# Minibinder mutants against a Treponema nucleotidyltransferase domain protein

The target is a nucleotidyltransferase domain protein from Treponema.

Target sequence: MPPLAFSWYHKAMITEEIKRITEKIKEALDPERIYLFGSYARNEETEKSDYDFYVVVDEEKGNPLLLCDKAYSAIFDIQEKPCDVIVNHKSKFDIRKYRPTLEKTVANEGVLLYEKRS

Starting binder sequence: SVLERAFDRIARLVKDRGEKGEEIFSLIQEYVNLVLDPDASDAEIERFKDKVRERFQELYGGNPDAEDAFLKVEFYLDMLRDAVKQ

Folding the sequences together gives this model.
Amino acid sequence: MPPLAFSWYHKAMITEEIKRITEKIKEALDPERIYLFGSYARNEETEKSDYDFYVVVDEEKGNPLLLCDKAYSAIFDIQEKPCDVIVNHKSKFDIRKYRPTLEKTVANEGVLLYEKRS
Amino acid sequence: SVLERAFDRIARLVKDRGEKGEEIFSLIQEYVNLVLDPDASDAEIERFKDKVRERFQELYGGNPDAEDAFLKVEFYLDMLRDAVKQ
Repeated sequence: MPPLAFSWYHKAMITEEIKRITEKIKEALDPERIYLFGSYARNEETEKSDYDFYVVVDEEKGNPLLLCDKAYSAIFDIQEKPCDVIVNHKSKFDIRKYRPTLEKTVANEGVLLYEKRS
Repeated sequence: SVLERAFDRIARLVKDRGEKGEEIFSLIQEYVNLVLDPDASDAEIERFKDKVRERFQELYGGNPDAEDAFLKVEFYLDMLRDAVKQ
């Protein structure tokens, strides 16, 4: 009877395709952090669920929407499931995570996939 | 073209939701018009965003996938407002 093993399986399975996508986003955007959020982070996914990524970048990296386009281009040839990629500056993430926003959900429910070391 | 990109992201999130999606999209277009109105106050814009949120909750509340989509819509509405106000 492996209820905790079920939780382990979800992380391992998500980790392989999610790992590949994470590495491509990391290479393309040089981000501060990458989070998984949404149904996959809550273990509520179905076969039709999209992957949801939130990418935190330093303000010097430029416009988040242009960076979002760059991320989509980087993962286009490797993604098997539909992905949503949300990008924002660290300063905005740090403020918005304390308000009733997407960032609060990411901070509370998100799975940290990557964090840049200083 | 930050405005155009934000609007395109919003449109993708709501267009495939049938009659309910069309209503939400219409409210979002009104929000954009309000943000572009030089006479609109921040308070008016915030009240209208709250109206969009409340209507979304009435139409889709209790559906986690729809609630995730709405949080993304709201994210882009905020980005769009920031871009216009700059």

All structures and binding outcomes here are computer predictions, not measurements.

1. P64K is predicted to strengthen binding. The proline, in binder helix 4, only grazes target R42 and E44, whereas the lysine lies against R42 despite their shared positive charge. Binder D65 gains a salt bridge to R42 and binder K72 reaches target L102, while binder V2 slips off target L65. The lysine's own contact hardly explains the gain, which may come from replacing a rigid proline and letting the helix settle differently. This mutant becomes the parent sequence.

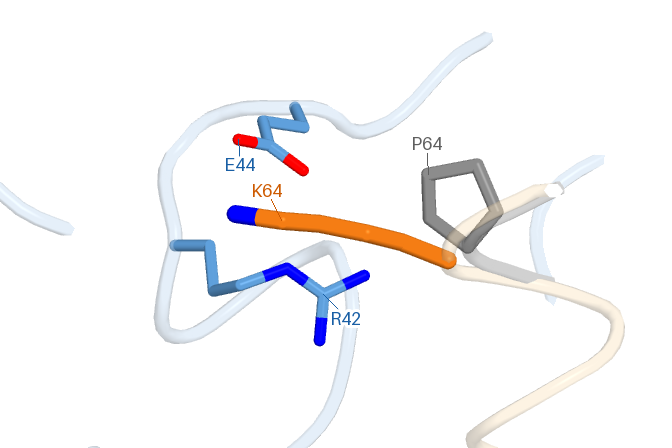
P64K beside target R42 and E44, with the old side chain gray, the new one orange and target residues blue. In every panel, a dashed line is a polar contact in that particular model; the text follows the consensus of the predictions, so the two can differ.

2. Relative to the parent sequence, A6V/L71Y/K72F is predicted to make a poorer binder. Binder K72 rests against target F37, D84, I86 and L102 and forms salt bridges with D52 and D84; phenylalanine keeps only I86. Binder Y71 extends the leucine's contact with target L102 to P100 and T101, and binder V6 makes no lasting contact. Losing the lysine's charge pairing is the likely cost, though the mutations are not separated here. The parent sequence is kept.

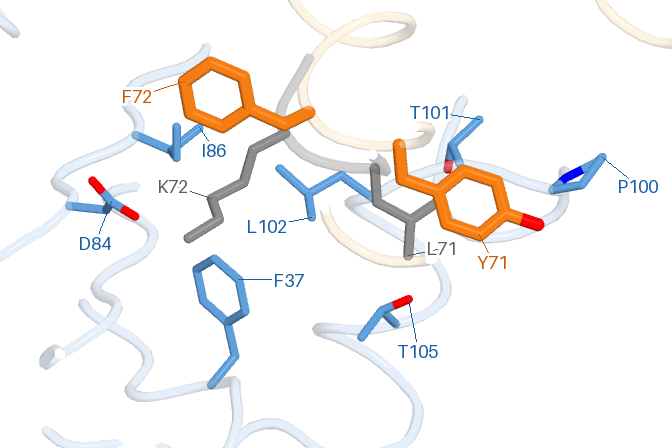
K72F and L71Y with target F37, D84, I86, P100, T101 and L102.

3. Applied to the parent sequence, L13I/F75N/M79Q is roughly binding-neutral in the model. In helix 4, binder F75 covers target I86, N88, L102 and E103, and binder M79 meets target P64 and L65. The asparagine keeps L102 and the glutamine keeps L65; both hydrogen-bond to target N88, and the glutamine also bonds to the backbone of V87. Binder position 13 loses its faint contact with target D84. Hydrogen bonds may be making up for lost nonpolar contact. The mutations are not carried forward.

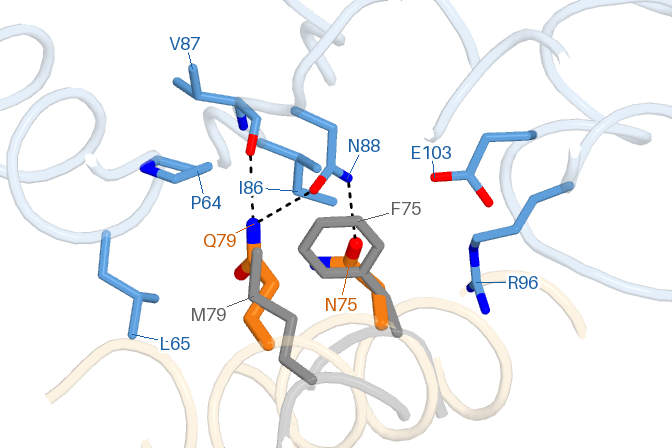
F75N and M79Q with target P64, L65, I86, V87 and N88.

4. Given D16R, the model expects essentially unaltered binding. Binder D16, in a loop, has no stable partner, while arginine reaches the acidic target residues D50 and D84. Meanwhile, the salt bridge from binder D65 to target R42 disappears. New salt bridges from a loop may be worth little, since they compete with water and restrict a flexible side chain. The parent sequence stands.

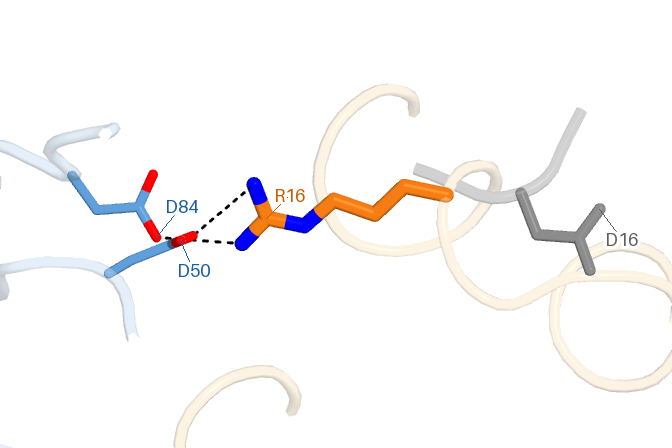
D16R with target D50 and D84.

5. A6I/K15S/K64E is predicted to leave binding about as it is. Binder I6 makes fuller contact with target L65 than alanine does, and binder S15 gives up the lysine's salt bridge to target D50. Glutamate at binder position 64 pairs with target R42 but sits near the like-charged E44. With opposite charges side by side on the target, either sign at this position may meet both attraction and repulsion. None of these mutations is retained.

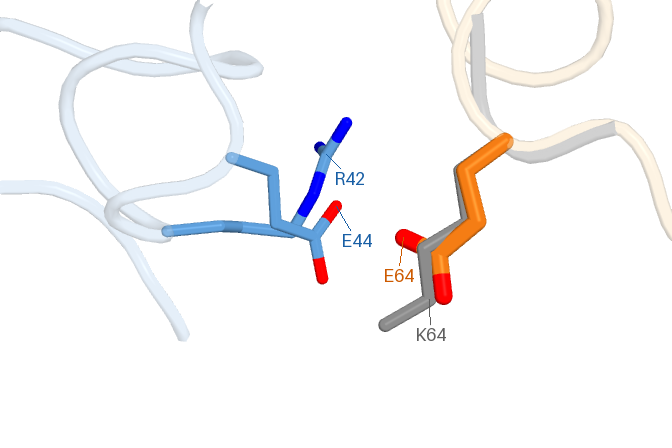
K64E with target R42 and E44.

6. Relative to the parent sequence, V2L gives an equivalent predicted binder. The valine, at the start of binder helix 1, brushes target N63 and L65. The longer leucine settles against N63, with no other contact changing. This position appears too peripheral for a little extra bulk to matter, and valine stays.

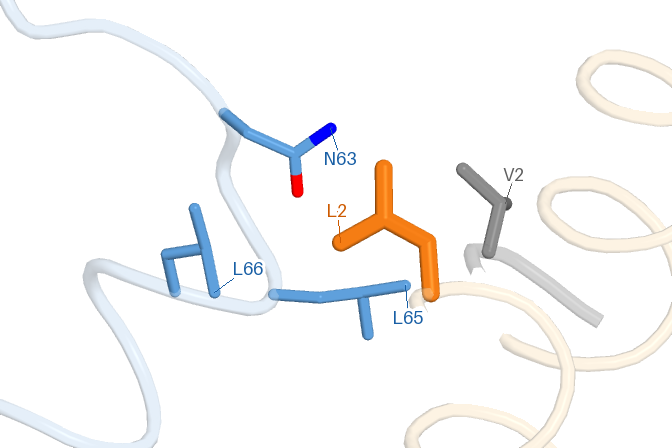
V2L with target N63, L65 and L66.

7. Applied to the parent sequence, F75D is computed to be about neutral for binding. The aspartate loses the ring's contact with target I86, keeps L102, hydrogen-bonds to N88 and lies near the like-charged E103. Helix 1 also changes partners, with binder R5 moving from target L65, L66 and D69 to Y72. That so drastic a swap is tolerated suggests the ring is dispensable in this partly polar site. The parent sequence is unchanged.

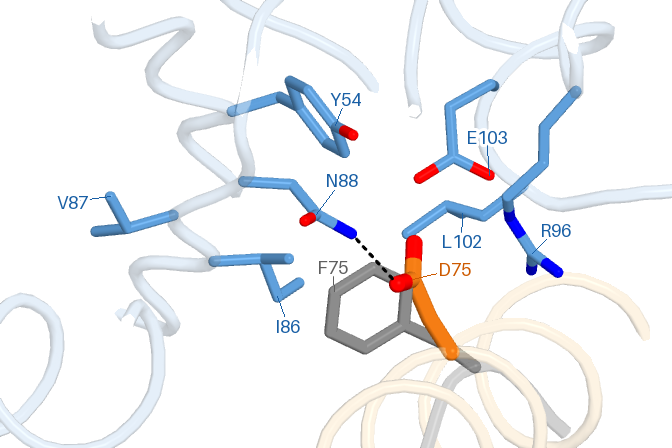
F75D with target I86, N88, R96, L102 and E103.

8. Given D65R/D68E/F75I, the model expects diminished binding. Arginine at binder position 65 loses the aspartate's salt bridge to target R42 and finds no other partner. Binder E68 behaves like the aspartate, pairing with R42 close to target D52. Binder I75 keeps target I86 and L102 but no longer reaches N88 or E103. Reversing a charge beside R42 is a plausible cause, but the loss cannot be assigned to one mutation. The mutant is dropped.

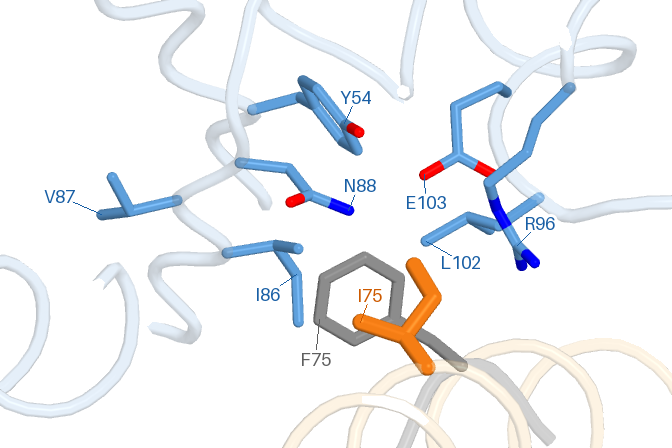
F75I with target I86, N88, L102 and E103.

9. R5E/K15R/F75T leaves predicted binding much as it is. Binder R5 lies over target L65 and L66 and pairs with D69; glutamate leaves the leucines and sits against D69, acid to acid. Binder R15 loses the lysine's bridge to target D50, while binder T75 keeps target L102 and hydrogen-bonds to R96. New salt bridges from binder E74 to target R96 and from binder D78 to target K92 may offset the losses. The parent sequence stays.

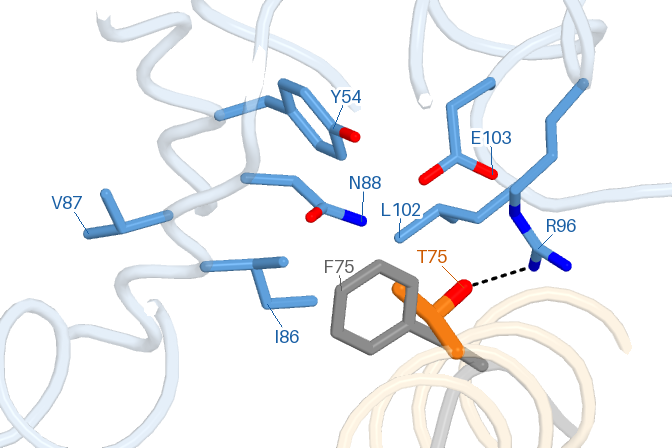
F75T with target I86, N88, R96 and L102.

10. Relative to the parent sequence, R5W is modelled as a comparable binder. Tryptophan gives up the arginine's salt bridge to target D69 and lies against L65 and C68. Binder R9 also lets go of D69, instead hydrogen-bonding to target Y72 and pairing with D84. Helix 1 seems able to trade one set of contacts for another at little cost. The mutation is not adopted.

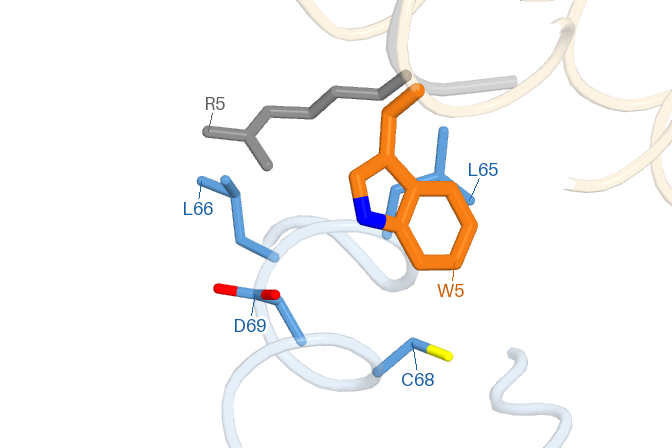
R5W with target L65, L66, C68 and D69.

11. Applied to the parent sequence, K64R is predicted to disfavor binding. Like the lysine, the arginine lies against target R42, and it adds a salt bridge to target E109. However, binder K72 loses contact with target I86 and L102. That loosening may outweigh the new bridge, although the contacts at position 64 itself do not explain the result. Lysine is kept.

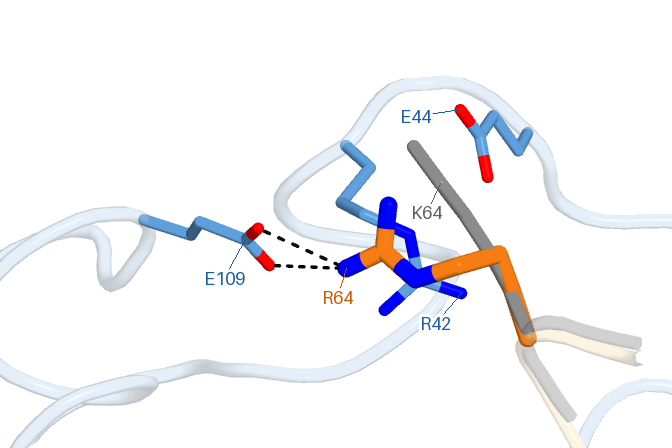
K64R with target R42, E44 and E109.

12. Given D68Q/E74K/Y76W, the model expects weaker binding. Binder Q68 exchanges the aspartate's salt bridge to target R42 for hydrogen bonds to R42 and D52 and contact with F37. Binder K74 brings a positive charge near target R96, where the glutamate only skims P100 and T101. Binder W76 keeps target L65 but trades I86 for C68, and binder K72 also loses I86. Lost charge pairing, repulsion and poorer coverage of I86 could each contribute. The parent sequence remains.

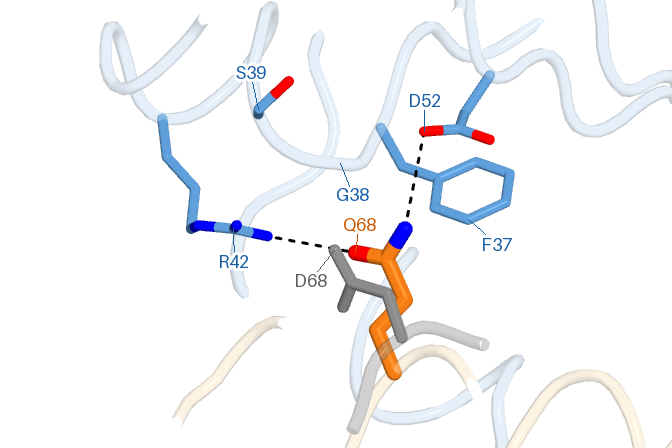
D68Q with target F37, R42 and D52.

13. K72W is predicted to weaken binding. Tryptophan touches the same target residues as the lysine, F37, D84, I86 and L102, but cannot form its salt bridges to D52 and D84. Binder R5 also leaves target L65 and L66, and binder R9 loses its bridge to target D69. Because this is a single mutation, it supports the inference that filling the site is not enough without a positive charge. K72 is retained.

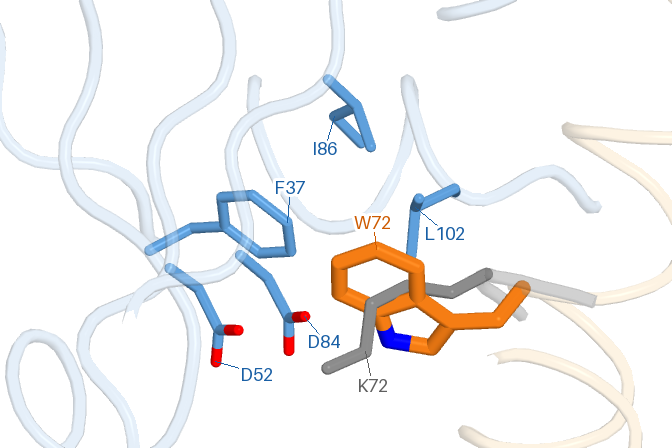
K72W with target F37, D52, D84, I86 and L102.

14. Relative to the parent sequence, K64R/F75Y/M79H makes a binder of similar predicted strength. Binder R64 again adds a bridge to target E109. Binder Y75 swings from target L102 and E103 toward L65 and V87, keeping I86 and N88 and hydrogen-bonding to the V87 backbone. Binder H79 preserves contact with target P64 and L65 and bonds to N88. Since K64R alone is predicted to be unfavorable, the other two mutations may together compensate for it. The parent sequence is kept.

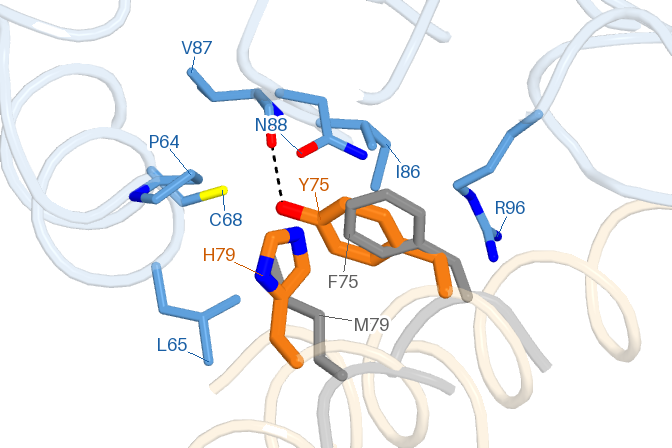
F75Y and M79H with target P64, L65, I86, V87 and N88.

15. Applied to the parent sequence, K64D has little predicted effect on binding. The short aspartate loses the lysine's contact with target R42 and sits near the like-charged E44, with nothing else changing. The earlier gain from P64K is therefore unlikely to depend on positive charge. Removing proline remains a possible explanation, though arginine shows that replacements are not all equal. Lysine stays.

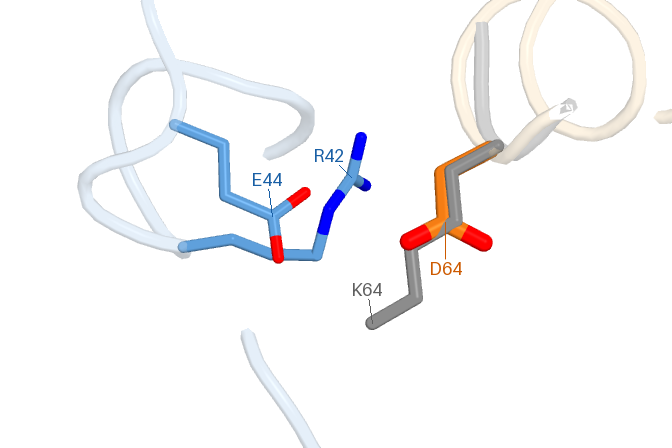
K64D with target R42 and E44.

16. Given K72N, the model expects reduced binding. The short, neutral asparagine touches only target I86, losing F37, L102 and the salt bridges to D52 and D84. Binder D65 also loses its bridge to target R42. Together with the aromatic replacements, this suggests that the site needs both lysine's reach and its charge. The mutant is discarded.

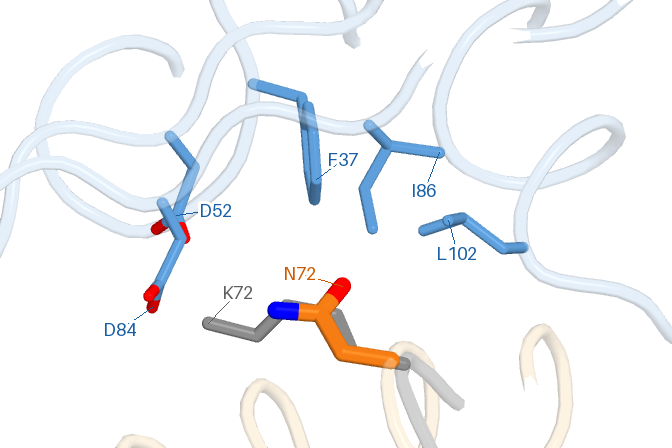
K72N with target F37, D52, D84, I86 and L102.

17. R5I/R12D/F75N leaves binding roughly where it is in the prediction. Binder I5 moves from target L65, L66 and D69 to Y72, and binder D12 loses the arginine's slight contact with that tyrosine. Binder N75 hydrogen-bonds to target N88 and E103 and keeps L102. Binder R9 switches from target D69 to D50 and D84, so helix 1 again appears to find an equally workable set of partners. These mutations are not carried forward.

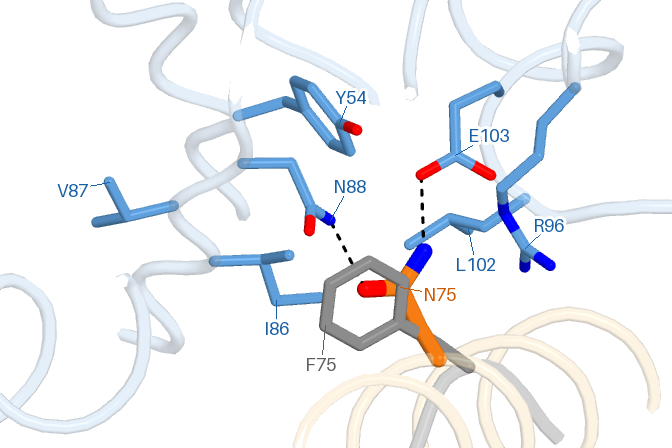
F75N with target I86, N88, L102 and E103.

18. Relative to the parent sequence, R5I/L13I/N63S is predicted to make a better binder. Binder I5 lies against target L65 and D69, without the arginine's salt bridge or its contact with L66. Binder I13 only grazes target D84, as leucine does, and neither residue at binder loop position 63 has a lasting target contact. The contacts do not explain the gain. R5I and L13I each appear in earlier neutral mutants, but N63S is never tested alone, so no single mutation can take the credit. All three are carried forward.

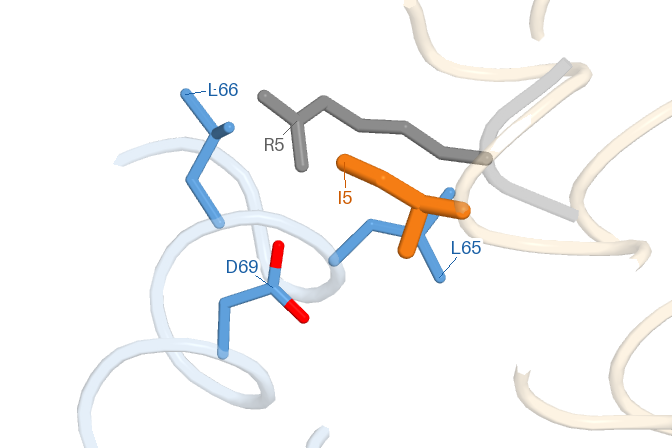
R5I with target L65, L66 and D69.

The best design overall carries R5I/L13I/N63S/P64K. It is predicted to bind better than the starting binder, and its interface is modelled with confidence.

Final binder sequence: SVLEIAFDRIARIVKDRGEKGEEIFSLIQEYVNLVLDPDASDAEIERFKDKVRERFQELYGGSKDAEDAFLKVEFYLDMLRDAVKQ

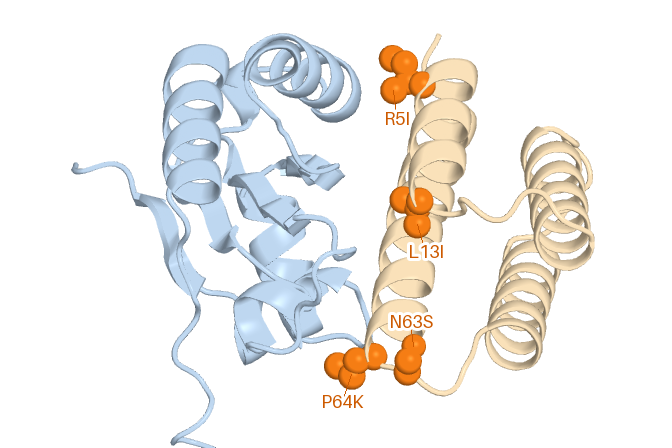
The final complex, with the target pale blue, the binder pale orange and side chains that differ from the start shown as orange spheres.

The predictions favor an interface carried by binder helix 4. The clearest preference is lysine at binder position 72, whose chain lies along target F37, I86 and L102 while its charge pairs with D52 and D84. Aromatic or short neutral residues there are best avoided. The model also appears to favor keeping binder D65 and D68 opposite target R42, and Y76 against target L65 and I86, although these are changed only in combinations. Positive charges at binder positions 65 and 74 occur only in mutants with weaker predicted binding. Binder D78 and D82 pair with target R96 and K92 but are untested.

At binder position 64, the predictions favor lysine over proline or arginine, with aspartate about as good. Binder L71, F75 and M79 cover target L102, I86 and the P64–L65 patch, yet position 75 accepts polar residues, as does 79 in combination; the tolerated polar replacements all form hydrogen bonds with the target. Helix 1 is permissive, and the best predicted design places isoleucine at binder position 5 against target L65, with binder R9 paired to target D69. Extra peripheral salt bridges bring no predicted benefit on their own, so the model favors preserving the fit and charge pairing around binder K72.